Tuning a nanobody against N-acetylmuramoyl-L-alanine amidase

A helix glutamate, ringed by hydrogen-bond donors from the nanobody, marks this site on N-acetylmuramoyl-L-alanine amidase, an enzyme that cleaves bacterial cell wall. All structures and binding effects here are computed by a model, not measured.

Target sequence: MRNINEIIIHCSATREGQDISVDTIREWHVDGRGWSDIGYHFYIELDGSIKKGRDIDKTGAHCKGHNRNSVGICYCGGVESDGKTPKDTRTPIQKESLIHVLKTLKAMYPEAIIYSHNEFANKACPSFDATGEYKNL

Starting nanobody: QVQLVESGGGLVRTGGSLRLSCAASGSIFPKFLMKWYRQAPGLQREWIATISSLGHIIYASSVEGRFTGSRENEETVYLYLNNLEPEDTAVYYCEVNLLITIETYWGQGTQVTVSS

Numbering is sequential along each chain, not by an antibody scheme. The glutamate is target Glu96, held by the nanobody's CDR2. Target Asp47 meets CDR1 and CDR2, while CDR3 lies against target Phe42, Ile50 and His100. Every replacement is in the nanobody, and each mutant is compared with the working design, the best so far.

The first mutant has asparagine in place of Ser52 in CDR2 and serine in place of Leu99 in CDR3. Predicted binding is weaker. Ser52 originally hydrogen-bonds to target Glu96 and touches Ile93, while Leu99 rests on target His100. The mutant cannot be placed reliably, and either replacement could be responsible.

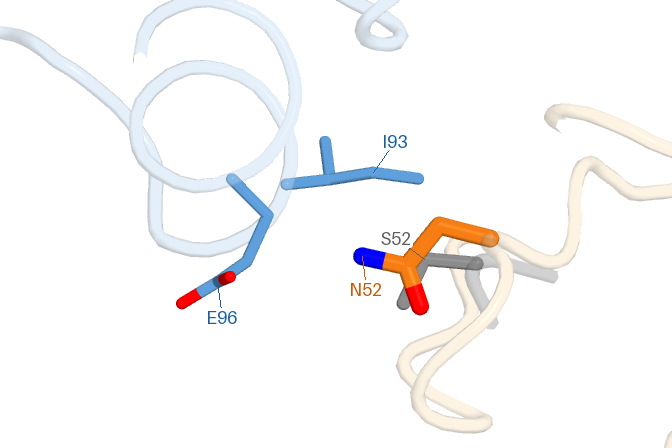
Asparagine in place of Ser52 near target Ile93 and Glu96, with the old side chain gray, the new one orange and target residues blue. Here and below, any dashes link polar atoms that lie close in one sampled model; some don't hold up in repeat predictions, and the text doesn't count them.

With valine in place of Ile58 in CDR2 and proline in place of Ile100 in CDR3, the predicted effect is positive. Valine keeps the contact with target Ile93 and adds Asp47, which nanobody Thr50 now also lies against. Proline settles on target Thr104, which isoleucine only grazes. Compact side chains may allow closer seating, though the credit cannot be divided. Both enter the working design.

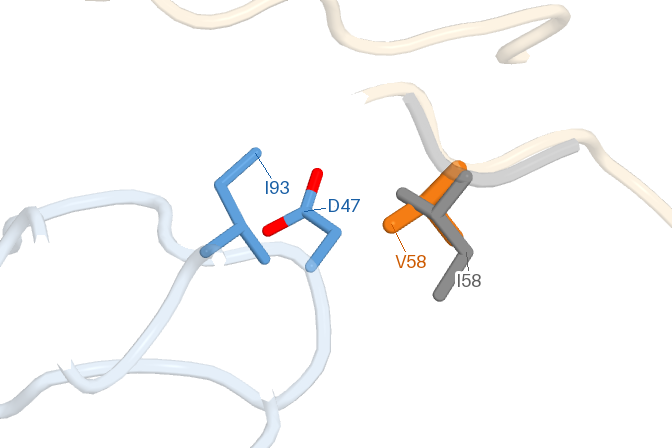
Valine in place of Ile58, with target Asp47 and Ile93.

Tryptophan in place of Ser53 in CDR2 is predicted to be harmless but no help. The serine's hydrogen bond to target Glu96 gives way to a glancing touch, and nanobody Val58 leaves target Ile93. New CDR3 contacts with target Thr104 and Met108 may compensate. Serine stays.

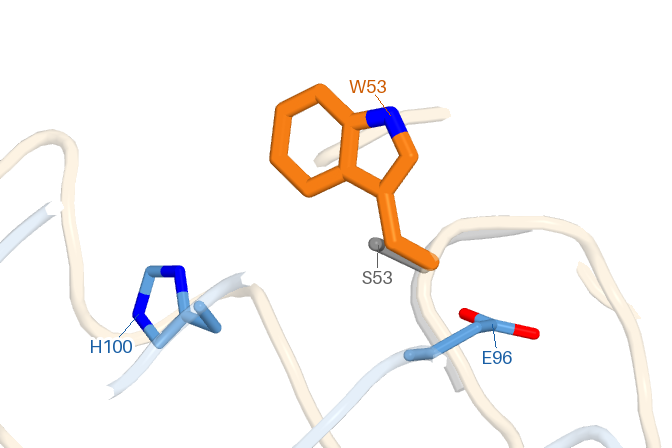
Tryptophan in place of Ser53, with target Glu96 and His100.

Histidine in place of Thr50 in CDR2 is predicted to destabilize the complex severely. Threonine both hydrogen-bonds to target Asp47 and fits against it, whereas the mutant has no dependable binding geometry. A ring is probably too bulky to stand in for this short hydroxyl side chain.

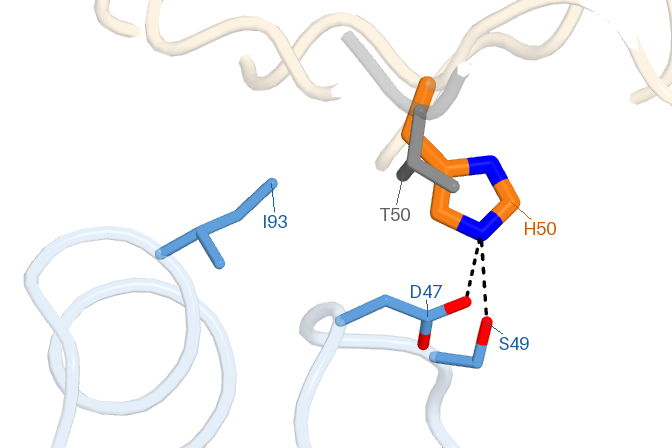
Histidine in place of Thr50, with target Asp47, Ser49 and Ile93.

Putting histidine in place of Lys35 in CDR1 is computed to be highly unfavorable. Lysine hydrogen-bonds to target Ser49 and, in the starting design, forms a salt bridge with Asp47. The mutant's position is uncertain, but histidine, shorter and mostly neutral, likely lacks the reach and charge for this spot.

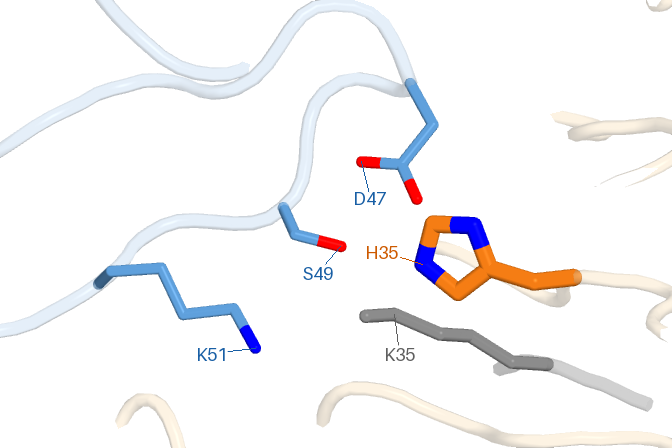
Histidine in place of Lys35, with target Asp47, Ser49 and Lys51.

For tryptophan in place of Leu54 in CDR2, predicted binding is much weaker. Leucine lies against target Glu96 and hydrogen-bonds to it through the backbone. The model finds no convincing arrangement for the mutant, perhaps because the large indole crowds the helix.

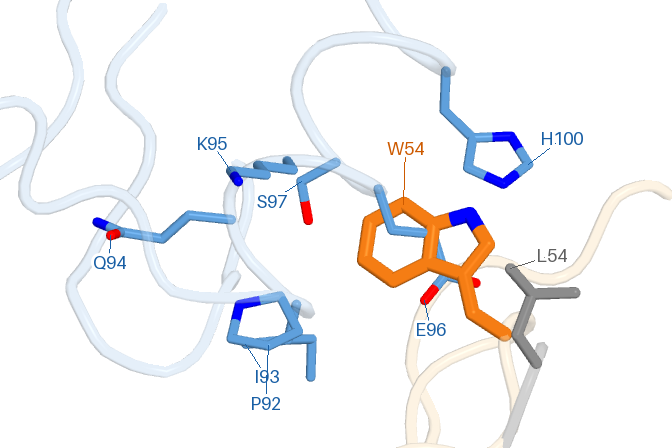
Tryptophan in place of Leu54, laid onto the earlier design's pose, with target residues including Ile93, Glu96 and His100.

Leucine in place of Ile102 in CDR3 is predicted to stabilize the complex. It retains the contacts with target Phe42, Ile50 and Lys52 and adds Lys51. Nanobody Leu99 and Pro100 reach target Thr104 and Met108, respectively, although nanobody Thr50 fits less closely against target Asp47. Branching farther from the backbone seems to suit this largely hydrophobic strand surface. Leucine is carried forward.

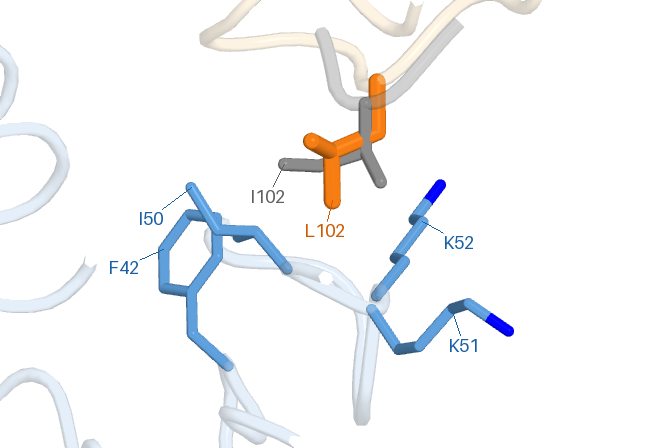
Leucine in place of Ile102, with target Phe42, Ile50, Lys51 and Lys52.

The next mutant combines glycine in place of Pro30 in CDR1 with aspartate in place of Pro100. The predicted effect is strongly negative. The prolines rest on target His100 and Met108, respectively, and without them no trustworthy complex emerges. Looser loops or a charge beside methionine could each contribute.

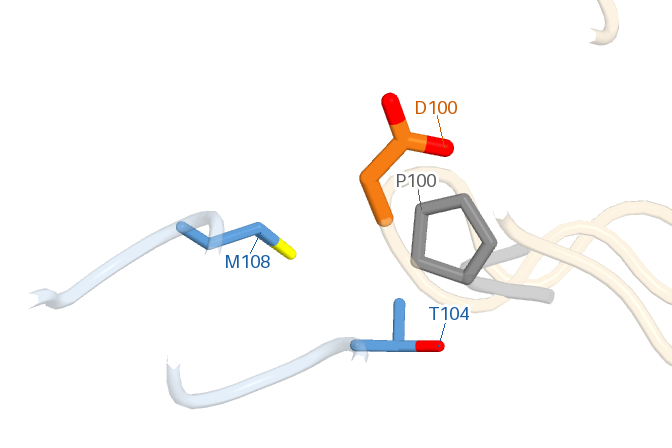
Aspartate in place of Pro100, with target Thr104 and Met108.

Together, glutamate in place of Ser52 and glycine in place of His56 in CDR2 are predicted to be very harmful. Both original residues hydrogen-bond to target Glu96, with serine also touching Ile93 and histidine Pro92. The mutant's placement is unresolved. Removing these donors while bringing like charges together is a plausible cause, though the replacements cannot be judged separately.

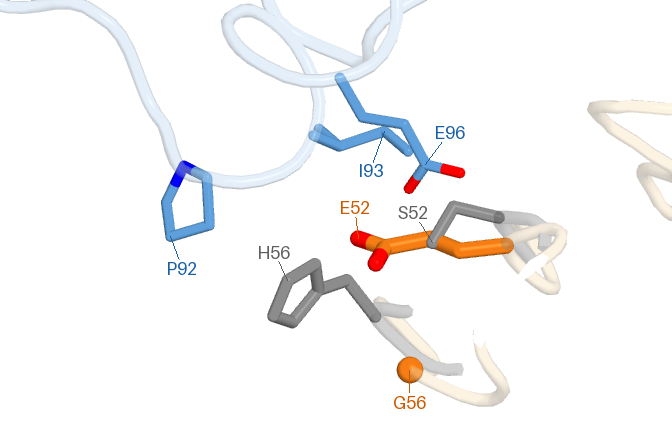
Glutamate in place of Ser52 and glycine in place of His56, with target Pro92, Ile93 and Glu96.

Isoleucine in place of Leu33 in CDR1 is computed to be unfavorable. Leucine spans target Gly48 and Ile93, but isoleucine keeps only Gly48, and nanobody Val58 also loses target Ile93. Branching next to the backbone may fit this space less well.

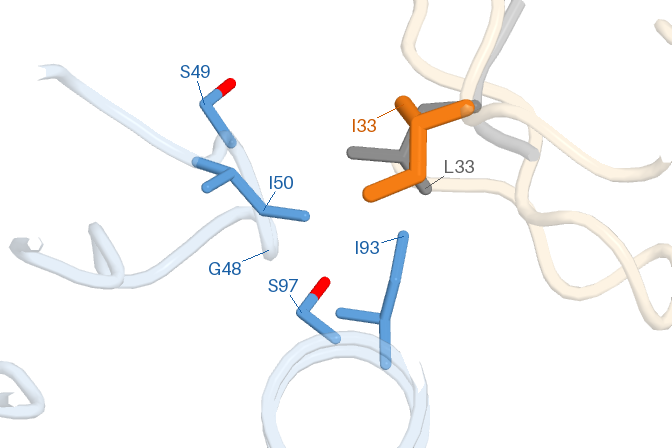
Isoleucine in place of Leu33, with target residues including Gly48 and Ile93.

Predicted binding is weaker with glutamate in place of Pro30. Proline sits against target His100, which glutamate merely brushes. A compact, rigid ring appears to serve better here than a flexible, charged chain.

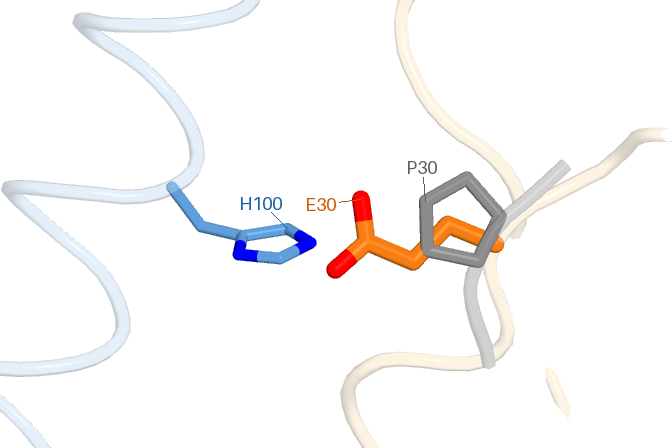
Glutamate in place of Pro30, with target His100.

Pairing leucine in place of Val58 with isoleucine in place of Leu102 is predicted to destabilize the complex greatly. Both positions keep their partners, but nanobody Trp47 loses its contact with target Asp47, and nanobody Thr50 its hydrogen bond to that aspartate. Nanobody Ser52 leaves target Ile93 as His56 arrives there. Undoing the earlier gain at position 102 probably explains part of the loss, and the larger Leu58 may displace its neighbors.

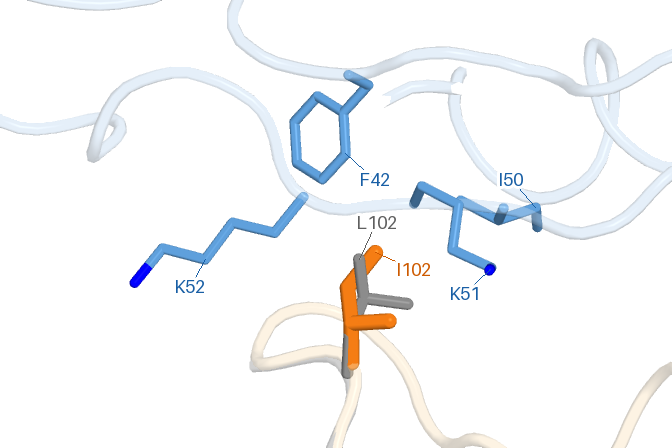
Isoleucine in place of Leu102, with target Phe42, Ile50, Lys51 and Lys52.

Alanine in place of Pro100 has a large negative predicted effect. Proline touches target Met108, whereas alanine finds no lasting partner. Nanobody Leu102 loses target Lys51 and nanobody Leu33 loses target Ile93, despite some gains in CDR2. Proline likely shapes CDR3 as well as supplying a contact.

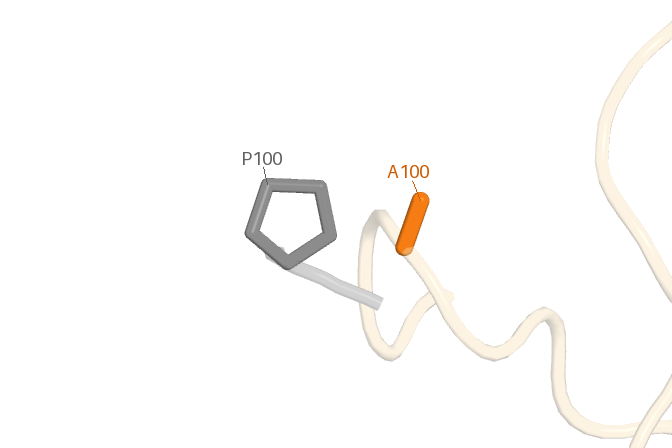
Alanine in place of Pro100, with the old binder laid onto the new pose and no target residue close enough to draw.

Another mutant carries leucine in place of Val58 and arginine in place of Leu99, and its predicted binding is far weaker. Val58 contacts target Asp47 and Ile93, and Leu99 nestles among target Ile50, His100, Val101 and Thr104. The model cannot settle on a complex. Arginine would be costly to bury there, but Leu58 may share the blame.

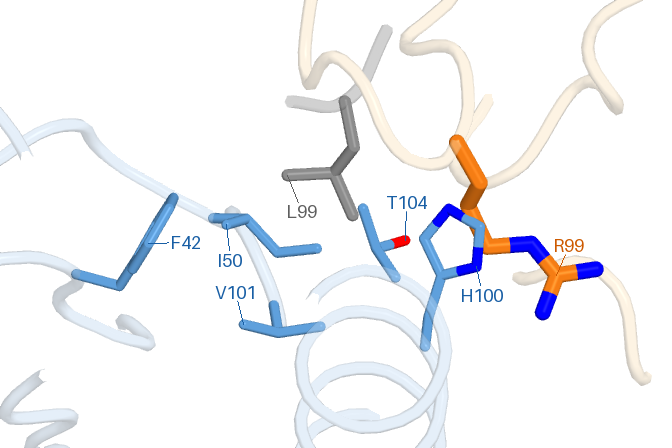
Arginine in place of Leu99, laid onto the earlier design's pose, with target residues including Ile50, His100, Val101 and Thr104.

Glutamine in place of Ser52 is computed to be very unfavorable. As with asparagine and glutamate here, the mutant has no reliable placement, but this time the replacement acts alone. The space by target Ile93 and Glu96 probably admits only a small hydrogen-bonding group.

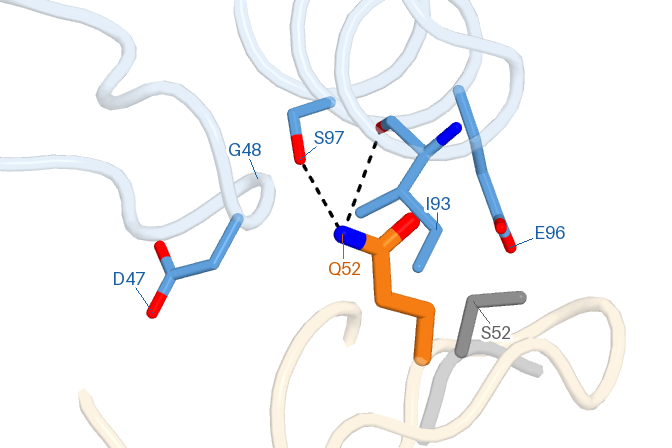
Glutamine in place of Ser52, with target residues including Ile93 and Glu96.

With proline in place of Leu99, the predicted effect is sharply negative. Proline keeps target His100 but loses Ile50, Val101 and Thr104. Its ring may be too short for this hydrophobic patch and may also distort the loop.

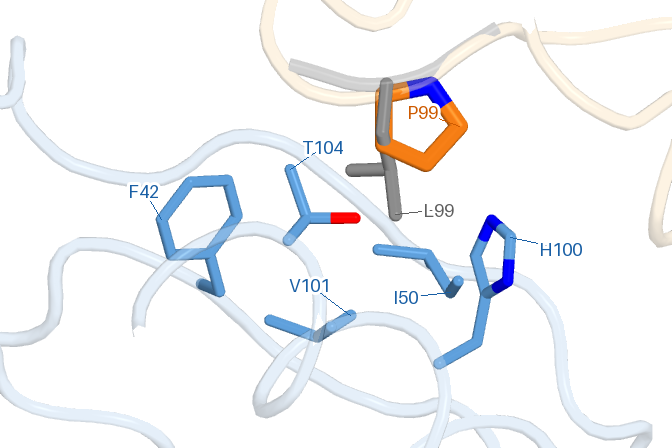
Proline in place of Leu99, with target Phe42, Ile50, His100, Val101 and Thr104.

Tyrosine in place of Leu54 is predicted to be harmful. Both side chains lie against target Glu96, so the contacts do not explain the difference. Taken with tryptophan, the result suggests that aromatic bulk fits poorly here.

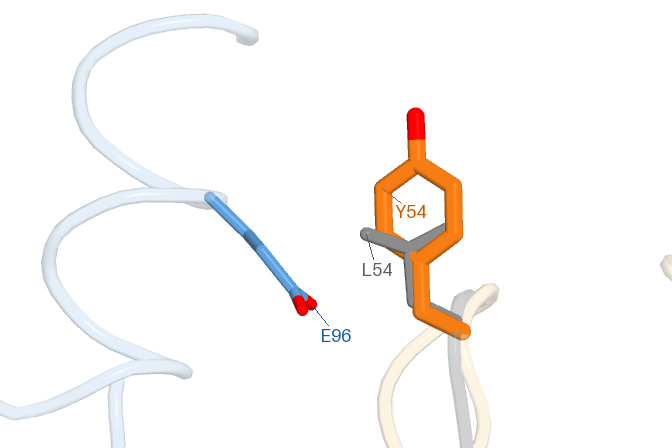
Tyrosine in place of Leu54, with target Glu96.

Glutamine in place of Asn97 in CDR3 is predicted to be helpful. Asparagine has no consistent partner, while glutamine, longer by a methylene, hydrogen-bonds to the backbone of target Ile50. Nanobody Lys35 regains its salt bridge with target Asp47, and CDR2 adds contacts with Asp47 and Ile93. These gains apparently outweigh nanobody Leu33 leaving target Ile93 and nanobody Leu99 leaving target Ile50 and Val101. Glutamine joins the working design.

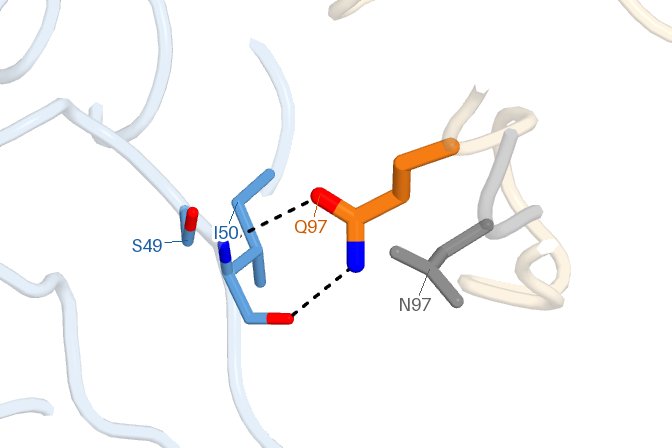
Glutamine in place of Asn97, with target Ser49 and Ile50.

The best design overall carries Val58, Gln97, Pro100 and Leu102. Its interface is modelled with confidence, and its predicted binding is far stronger than at the start.

Final nanobody: QVQLVESGGGLVRTGGSLRLSCAASGSIFPKFLMKWYRQAPGLQREWIATISSLGHIVYASSVEGRFTGSRENEETVYLYLNNLEPEDTAVYYCEVQLLPTLETYWGQGTQVTVSS

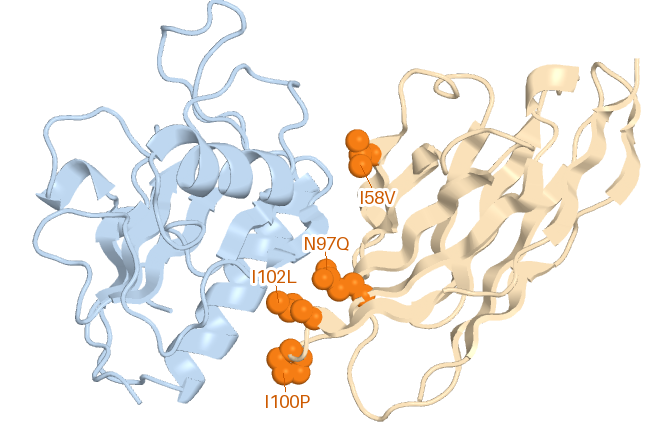
The final complex, with the target pale blue, the nanobody pale orange and the side chains that differ from the start as orange spheres.

For this target, the predictions favor well-sized polar groups flanked by aliphatic packing. Target Glu96 is best met by the nanobody's small Ser52, alongside His56 and Leu54. Target Asp47 and Ser49 call for the nanobody's long, positive Lys35, with Thr50 and compact Val58 beside the aspartate. The backbone of target Ile50 suits a donor with glutamine's reach at nanobody position 97.

For packing, they favor the nanobody's Leu102 against target Phe42 and Ile50, Leu33 in CDR1, and Leu99 and Pro30 near target His100, with Pro100 by target Thr104 and the untested Phe32 left in place. They argue against enlarging nanobody position 52, histidine at 35 or 50, aromatics at 54, isoleucine at 33 or 102, proline at 99, and giving up either proline at 30 or 100.